Substitutions in a minibinder against a PolB-like exonuclease domain

The target is a predicted 3'-5' exonuclease PolB-like domain-containing protein from Cytophagales.

Target sequence: MEALKDILFLDIETVSATGSYTDLDERLKTLWSRKASFLKKGEDITEEELYFQRAGIYAEFGKVVTIGLGYFHVEEGKPSFRVKALYDHDEKALLEKFNTILIKMGSENLRLCAHNGREFDFPYLSRRMLIHGISLPSALDLSGKKPWEVNHLDTMDMWKFGDWKHYTSLDLLAAIFNIDSSKSDMNGGDVNKVYYHTEDLEKIASYCVRDVIVTARVFLKLKNISLNELEVITTPPN

Starting minibinder: SLKDYLDPEDREFYRAVKAGEVNPEDTADIMSGIISAAKAKGATLTDEDIDVAHRAGMIIQEIRIASGQ

Predicted structure:
Amino acid sequence: MEALKDILFLDIETVSATGSYTDLDERLKTLWSRKASFLKKGEDITEEELYFQRAGIYAEFGKVVTIGLGYFHVEEGKPSFRVKALYDHDEKALLEKFNTILIKMGSENLRLCAHNGREFDFPYLSRRMLIHGISLPSALDLSGKKPWEVNHLDTMDMWKFGDWKHYTSLDLLAAIFNIDSSKSDMNGGDVNKVYYHTEDLEKIASYCVRDVIVTARVFLKLKNISLNELEVITTPPN
Amino acid sequence: SLKDYLDPEDREFYRAVKAGEVNPEDTADIMSGIISAAKAKGATLTDEDIDVAHRAGMIIQEIRIASGQ
Repeated sequence: MEALKDILFLDIETVSATGSYTDLDERLKTLWSRKASFLKKGEDITEEELYFQRAGIYAEFGKVVTIGLGYFHVEEGKPSFRVKALYDHDEKALLEKFNTILIKMGSENLRLCAHNGREFDFPYLSRRMLIHGISLPSALDLSGKKPWEVNHLDTMDMWKFGDWKHYTSLDLLAAIFNIDSSKSDMNGGDVNKVYYHTEDLEKIASYCVRDVIVTARVFLKLKNISLNELEVITTPPN
Repeated sequence: SLKDYLDPEDREFYRAVKAGEVNPEDTADIMSGIISAAKAKGATLTDEDIDVAHRAGMIIQEIRIASGQ
């Protein structure tokens, strides 16, 4: 139970910063075009199409639209997992709300946990916050730190056991641990289409919440922690 | 395997990345393009290919999208 203290589980969903390459300012268009010239080698794809398909991967050309957050709460020996999504079309407002939460949780003692979060989620959040002029909380102030100085948790890394080339998807881990993972409605490649074409941010938020819960359940299996009658409490979206 | 779909220039680039030889700026973007081109020809990446792409500076999410895996 003390092993679960001060861990914030998170997952982010990202999209291209604009709905179309043509909406970028001229300097960003030029920089994207240069990047695209390398990315589309051997493909019959336009830089506009490539922007829509891939820009959300890069913090410099994408943005965060959803942050799923979850933590274990233990009261009188009864564990619960509390989870919510923060989501907003206004990325700055979203990141300010997230930053407020990290500060309130006592950022210096907080350990973040995500699947491949050390490589994707944590740096992406830091980069987008700085782009908006938001001061980084200590949990995300990782610039210049060596890997062993970062105390955050990563469920992908936890499954390597010294086999550093072993990259395992969250869905596969969930499957081998018999954890229900409902990914039939949307896959990671569909987020940009759901955001810009279907215009359904709440669906993206629901997907994100499910992944946070799965990540937390995978974490318990990786630590060999058995929680009898774990209650999952989802806070309504705001 | 990625190697089965590479022309000689791309095969040498792949070898250099795998060997840890210092590469110019844009190494990750060049590798992404190589992967996408190979995928278009029917390639499926092995665990070794994923590791080489990672050494090039691609993150896992980028590798998955470029390869369709």

All structures and binding effects described here are computed, and none has been measured.

1. D10Q with D51M is predicted to weaken binding, so the starting design remains the running best. Binder Asp10, in helix 1, forms a salt bridge with target Lys41, whereas glutamine finds no lasting partner. In helix 3, Met51 lies against target Lys165 as aspartate did. Removing acids beside two lysines plausibly costs electrostatic attraction, though neither substitution is tested alone.

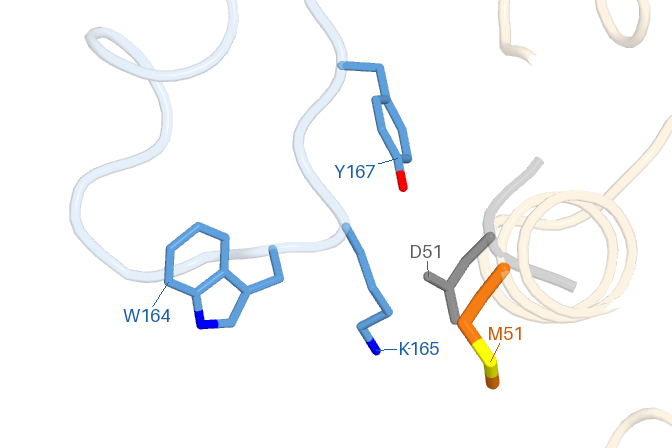
D51M near target Trp164, Lys165 and Tyr167, with the old side chain gray, the new one orange and target residues blue. Here and below, any dashes link polar atoms that lie close in one sampled model; the description keeps to bonds found in a majority of the models.

2. With D29Y and E62D, predicted affinity decreases sharply. Binder Asp29, in helix 2, pairs with target Lys35 and touches Phe38 and Leu39. Binder Glu62, in helix 4, rests on target Tyr58 and hydrogen-bonds to it. The variant cannot be placed reliably on the target, so its contacts are unknown.

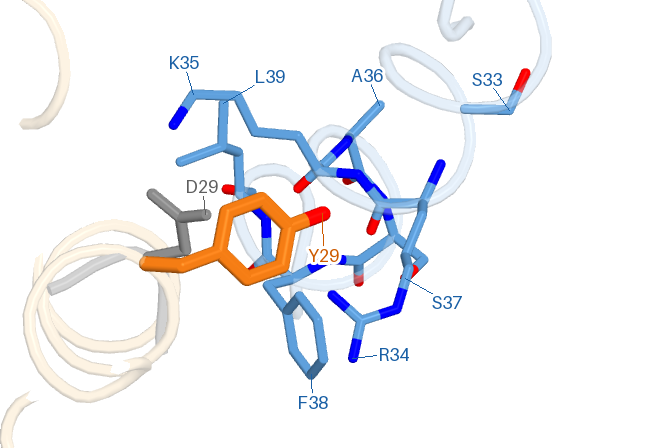
D29Y near target Lys35, Phe38 and Leu39, with the variant laid onto the earlier design's pose.

3. S32D and I59T together increase predicted affinity, and this variant becomes the running best. In helix 2, Asp32 replaces serine's hydrogen bond to target Arg54 with a salt bridge and also touches target Leu39. In the loop before helix 4, Thr59 keeps isoleucine's contact with target Glu119 but gives up Phe120. Binder Gln61 gains target Ile57 and loses its hydrogen bond to Asn116, and some packing on target Met156 and Tyr167 disappears. The new charge pair may help outweigh these losses.

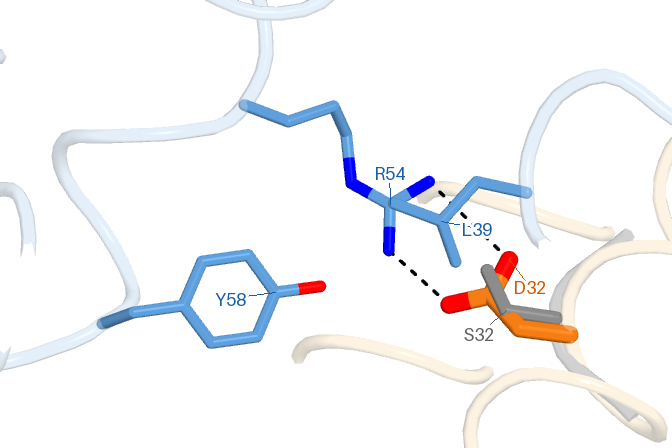
S32D with target Leu39, Arg54 and Tyr58.

4. Combining D10W with I65K is predicted to weaken binding greatly, and no dependable complex emerges. Tryptophan cannot reproduce binder Asp10's salt bridge to target Lys41. Binder Ile65, in helix 4, lies against target Arg54 and Ile57, where a lysine would bring positive charge near the arginine. Either substitution could be responsible.

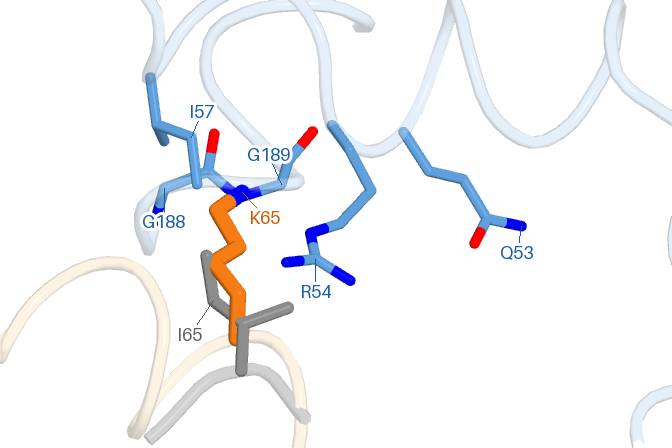
I65K with target Gln53, Arg54 and Ile57.

5. D29Y with E62Y produces a large decrease in predicted affinity. The model leaves the binding arrangement unresolved. Both binder acids give way to bulky, uncharged rings, which rules out the salt bridge to target Lys35 and may disturb the fit against target Tyr58.

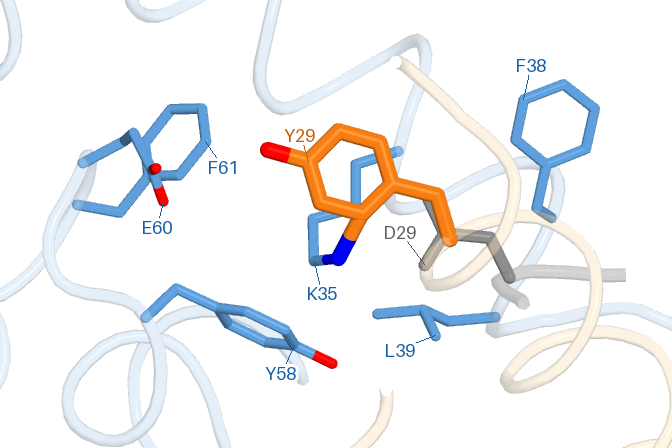
D29Y with target Lys35, Phe38, Leu39 and Tyr58.

6. Predicted affinity decreases steeply with D29E and T59Y. Binder Glu29 preserves the salt bridge to target Lys35 and the contact with Phe38, but loses Leu39. Binder Tyr59 still touches target Glu119, adds Ile57 and hydrogen-bonds to Arg127. Target Ile57 meanwhile meets binder Glu62 and parts from Ile65. These contacts do not readily explain so large a decline.

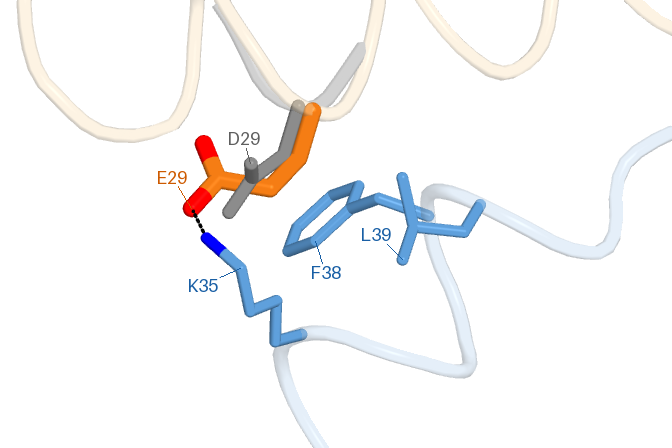
D29E with target Lys35, Phe38 and Leu39.

7. E62Y alone is predicted to weaken binding severely. Binder Glu62's packing and hydrogen bond with target Tyr58 give way to an uncertain pose. This substitution is therefore sufficient for a large decline, and variant 5 says little about D29Y. The site appears to need glutamate's flexible reach and carboxylate.

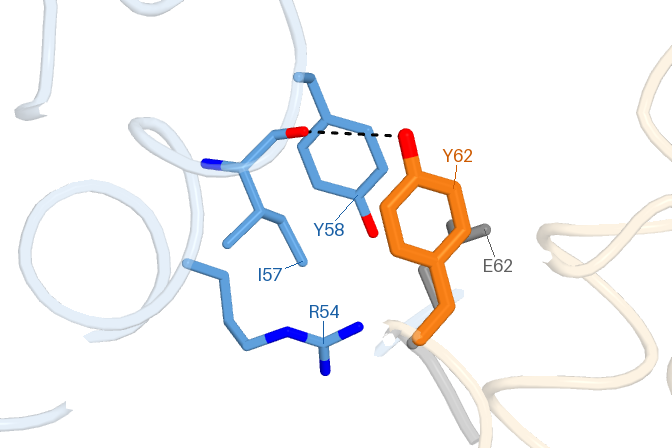
E62Y with target Arg54, Ile57 and Tyr58.

8. When I30L accompanies D32Q, predicted affinity decreases greatly. Binder Ile30, in helix 2, sits against target Phe38, and leucine offers similar hydrophobicity with different branching. Glutamine at binder position 32 lacks the charge to pair with target Arg54. Without a trustworthy structure or separate tests, shape and charge effects cannot be distinguished.

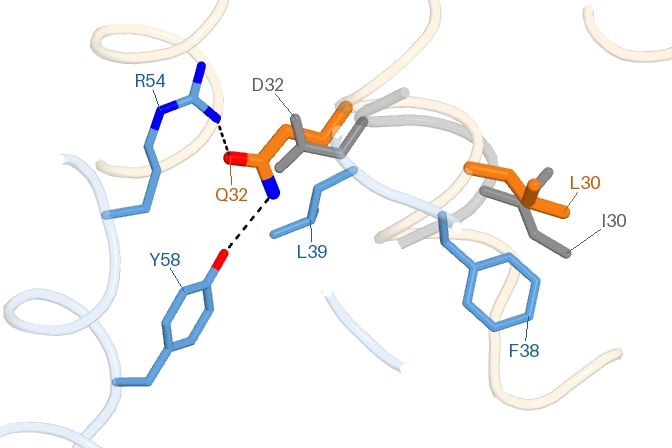
I30L and D32Q with target Phe38, Leu39, Arg54 and Tyr58.

9. D32Q paired with E62G is predicted to weaken binding substantially, and the variant's placement is uncertain. Besides neutralizing the binder's partner for target Arg54, it removes the side chain that engages target Tyr58. Glycine also tends to destabilize helices, which could add to the cost in helix 4.

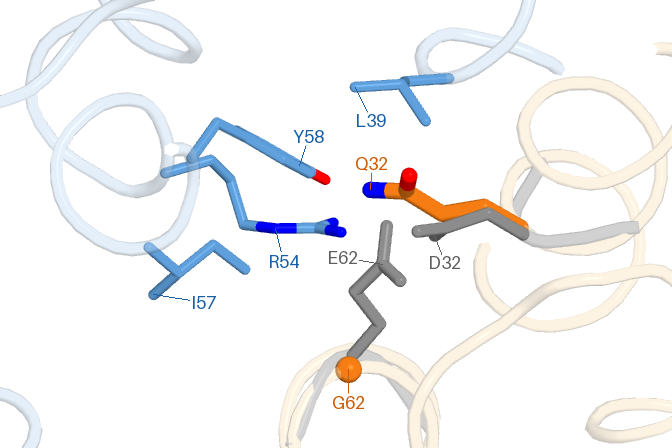
D32Q and E62G near target Leu39, Arg54, Ile57 and Tyr58, with the variant laid onto the earlier design's pose.

10. N23D with I65F decreases predicted affinity. Binder loop position 23 makes no persistent target contact with either residue. Phe65 retains isoleucine's partners, target Arg54 and Ile57, and adds Gln53. Binder Ile60 regains target Met156, but binder Gln61 leaves target Ile57 and binder Arg64 leaves target Ser169. The larger ring may shift helix 4, although an effect of N23D cannot be excluded.

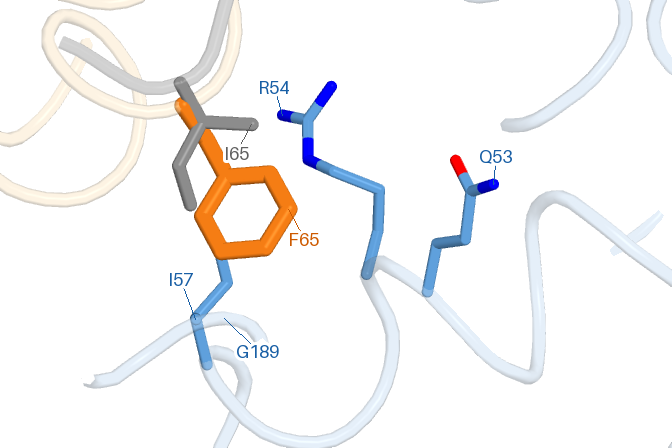
I65F with target Gln53, Arg54 and Ile57.

11. D32E and R55A bring a large decrease in predicted affinity, with no well-defined bound pose. Glutamate keeps the charge that binder Asp32 presents to target Arg54, but its extra length may spoil the geometry. Binder Arg55, in helix 3, only grazes target Trp164, yet it could matter to the binder's own structure.

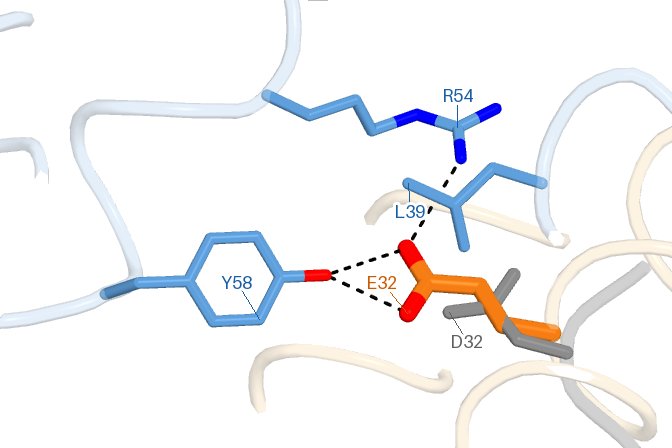
D32E with target Leu39, Arg54 and Tyr58.

12. I30R by itself is predicted to weaken binding. Binder Ile30 packs against the ring of target Phe38, while arginine merely brushes it. A compact hydrophobic group probably covers this aromatic surface better than a long, charged side chain does.

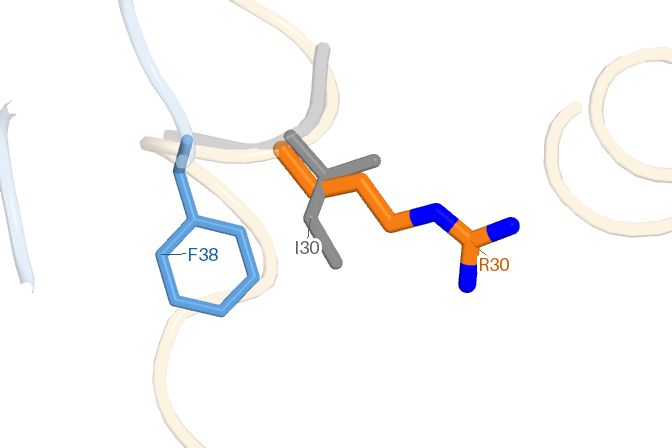
I30R beside target Phe38.

13. With I60V and Q61L, predicted affinity increases, and both substitutions join the running best. At the start of helix 4, binder Val60 keeps the backbone hydrogen bond to target Glu119 and the contact with Tyr167, and now packs against Glu119 and Met156. Binder Leu61 meets the same target residues as glutamine, Ile57 and Phe120, presumably suiting them better because it is nonpolar. The gain comes despite binder His54 losing its hydrogen bond to target Glu119.

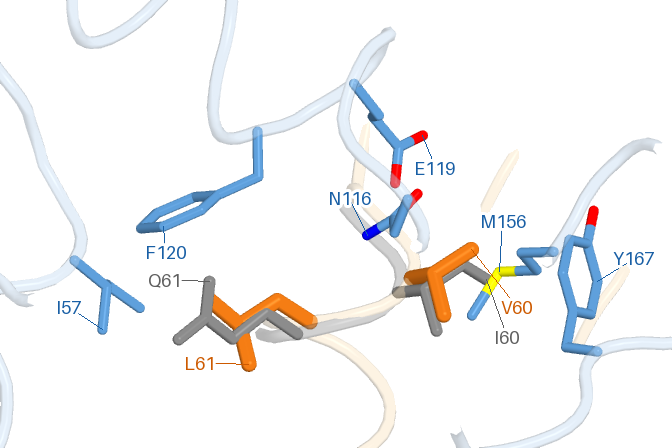
I60V and Q61L with target Ile57, Glu119, Phe120, Met156 and Tyr167.

14. T59Y with V60F is predicted to weaken binding markedly. Binder Tyr59 stays against target Glu119 and adds a hydrogen bond to the backbone of Ile57. Binder Phe60 keeps valine's backbone hydrogen bond and its contacts with target Met156 and Tyr167, but no longer packs on Glu119. Adjacent rings may crowd this site. Both variants containing Tyr59 fare poorly, though each carries another substitution.

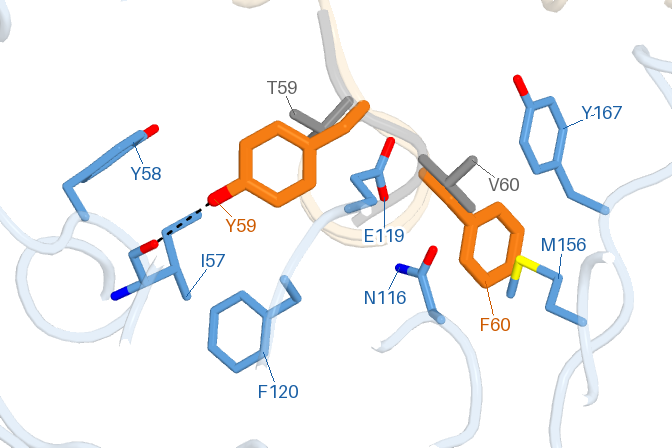
T59Y and V60F with target Ile57, Glu119, Phe120, Met156 and Tyr167.

15. T59I, which restores the starting residue, decreases predicted affinity. Both side chains touch target Glu119, so the contacts alone do not explain the difference. A small polar residue may be more comfortable beside this carboxylate, suggesting that I59T contributed to the gain in variant 3.

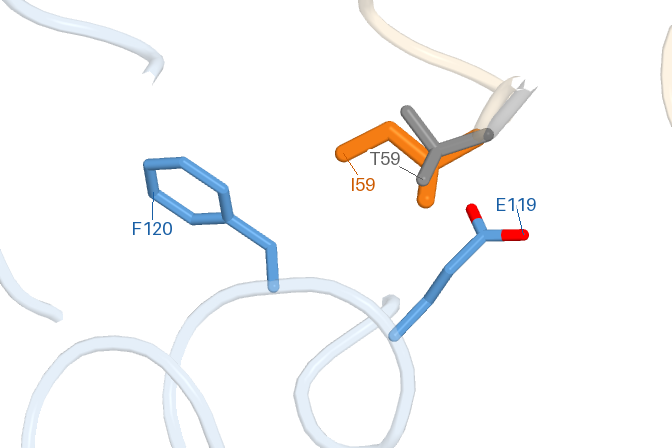
T59I with target Glu119 and Phe120.

16. H54R is predicted to strengthen binding and is carried into the running best. In helix 3, binder His54 packs against target Tyr167 and hydrogen-bonds to it. Arginine keeps both interactions and adds a salt bridge to target Glu119, while binder Val60 stops packing on that glutamate. Arginine's greater reach and stable positive charge probably account for the gain.

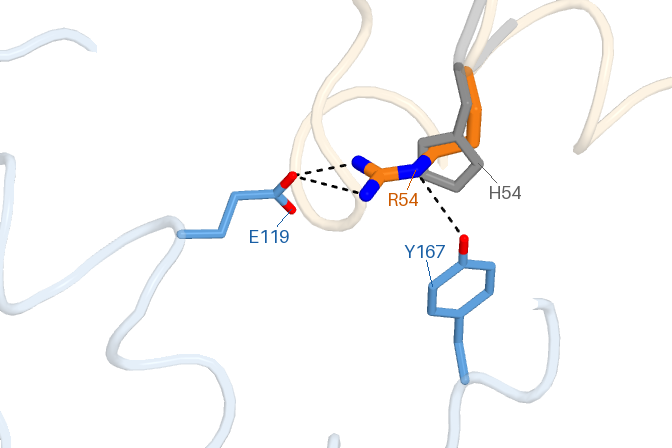
H54R with target Glu119 and Tyr167.

17. V60I together with E62D decreases predicted affinity, leaving the running best unchanged. Binder Ile60 has the same target partners as valine: Glu119, Met156 and Tyr167. The shorter Asp62 abandons target Tyr58 and forms a salt bridge with target Arg54, which already pairs with binder Asp32. That exchange seems unfavorable, although the extra bulk at position 60 may also contribute.

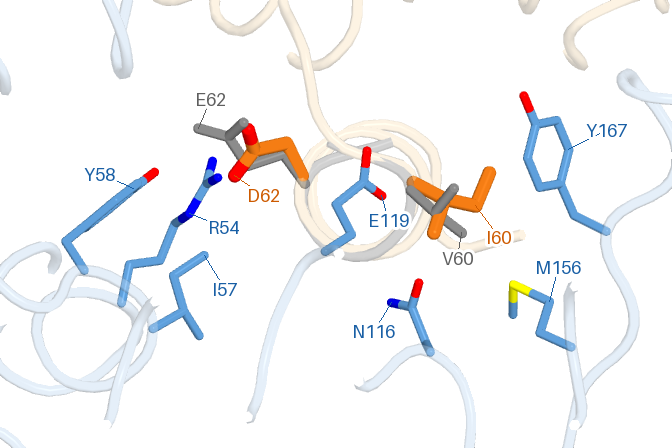
V60I and E62D with target Arg54, Tyr58, Glu119, Met156 and Tyr167.

The best design overall is variant 16, which carries S32D, H54R, I59T, I60V and Q61L. Its modelled interface is confident, and its predicted affinity is far higher than that of the starting design.

Final minibinder: SLKDYLDPEDREFYRAVKAGEVNPEDTADIMDGIISAAKAKGATLTDEDIDVARRAGMTVLEIRIASGQ

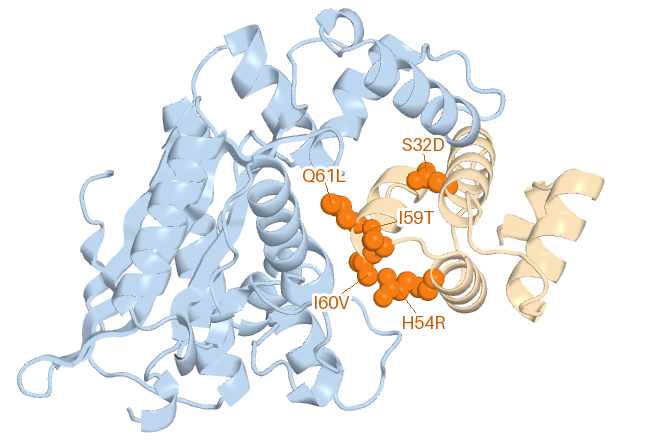
The final complex, with the target pale blue, the binder pale orange and side chains that differ from the start as orange spheres.

For this target, the predictions favor a binder that complements its charges. Aspartates at binder positions 10, 26, 29, 32 and 51 pair with target Lys41, Arg34, Lys35, Arg54 and Lys165, respectively, although none is tested by a single substitution. Arginine at binder position 54 links target Glu119 and Tyr167. Glutamate at position 62 engages target Tyr58, and every variant that replaces it is predicted to bind more weakly.

Between these polar contacts, the predictions favor modestly sized aliphatic side chains: binder Ile30 on target Phe38, Val60 on Met156 and Tyr167, Leu61 on Ile57 and Phe120, and Ile65 on Arg54 and Ile57. Beside target Glu119, they prefer a small polar threonine at binder position 59.

The clearest substitutions to avoid are tyrosine at binder position 62, arginine at 30 and isoleucine at 59, each unfavorable on its own. Paired substitutions also argue, less directly, against neutralizing or lengthening the interface aspartates, placing lysine at 65, or putting aromatic rings at 59, 60 or 65.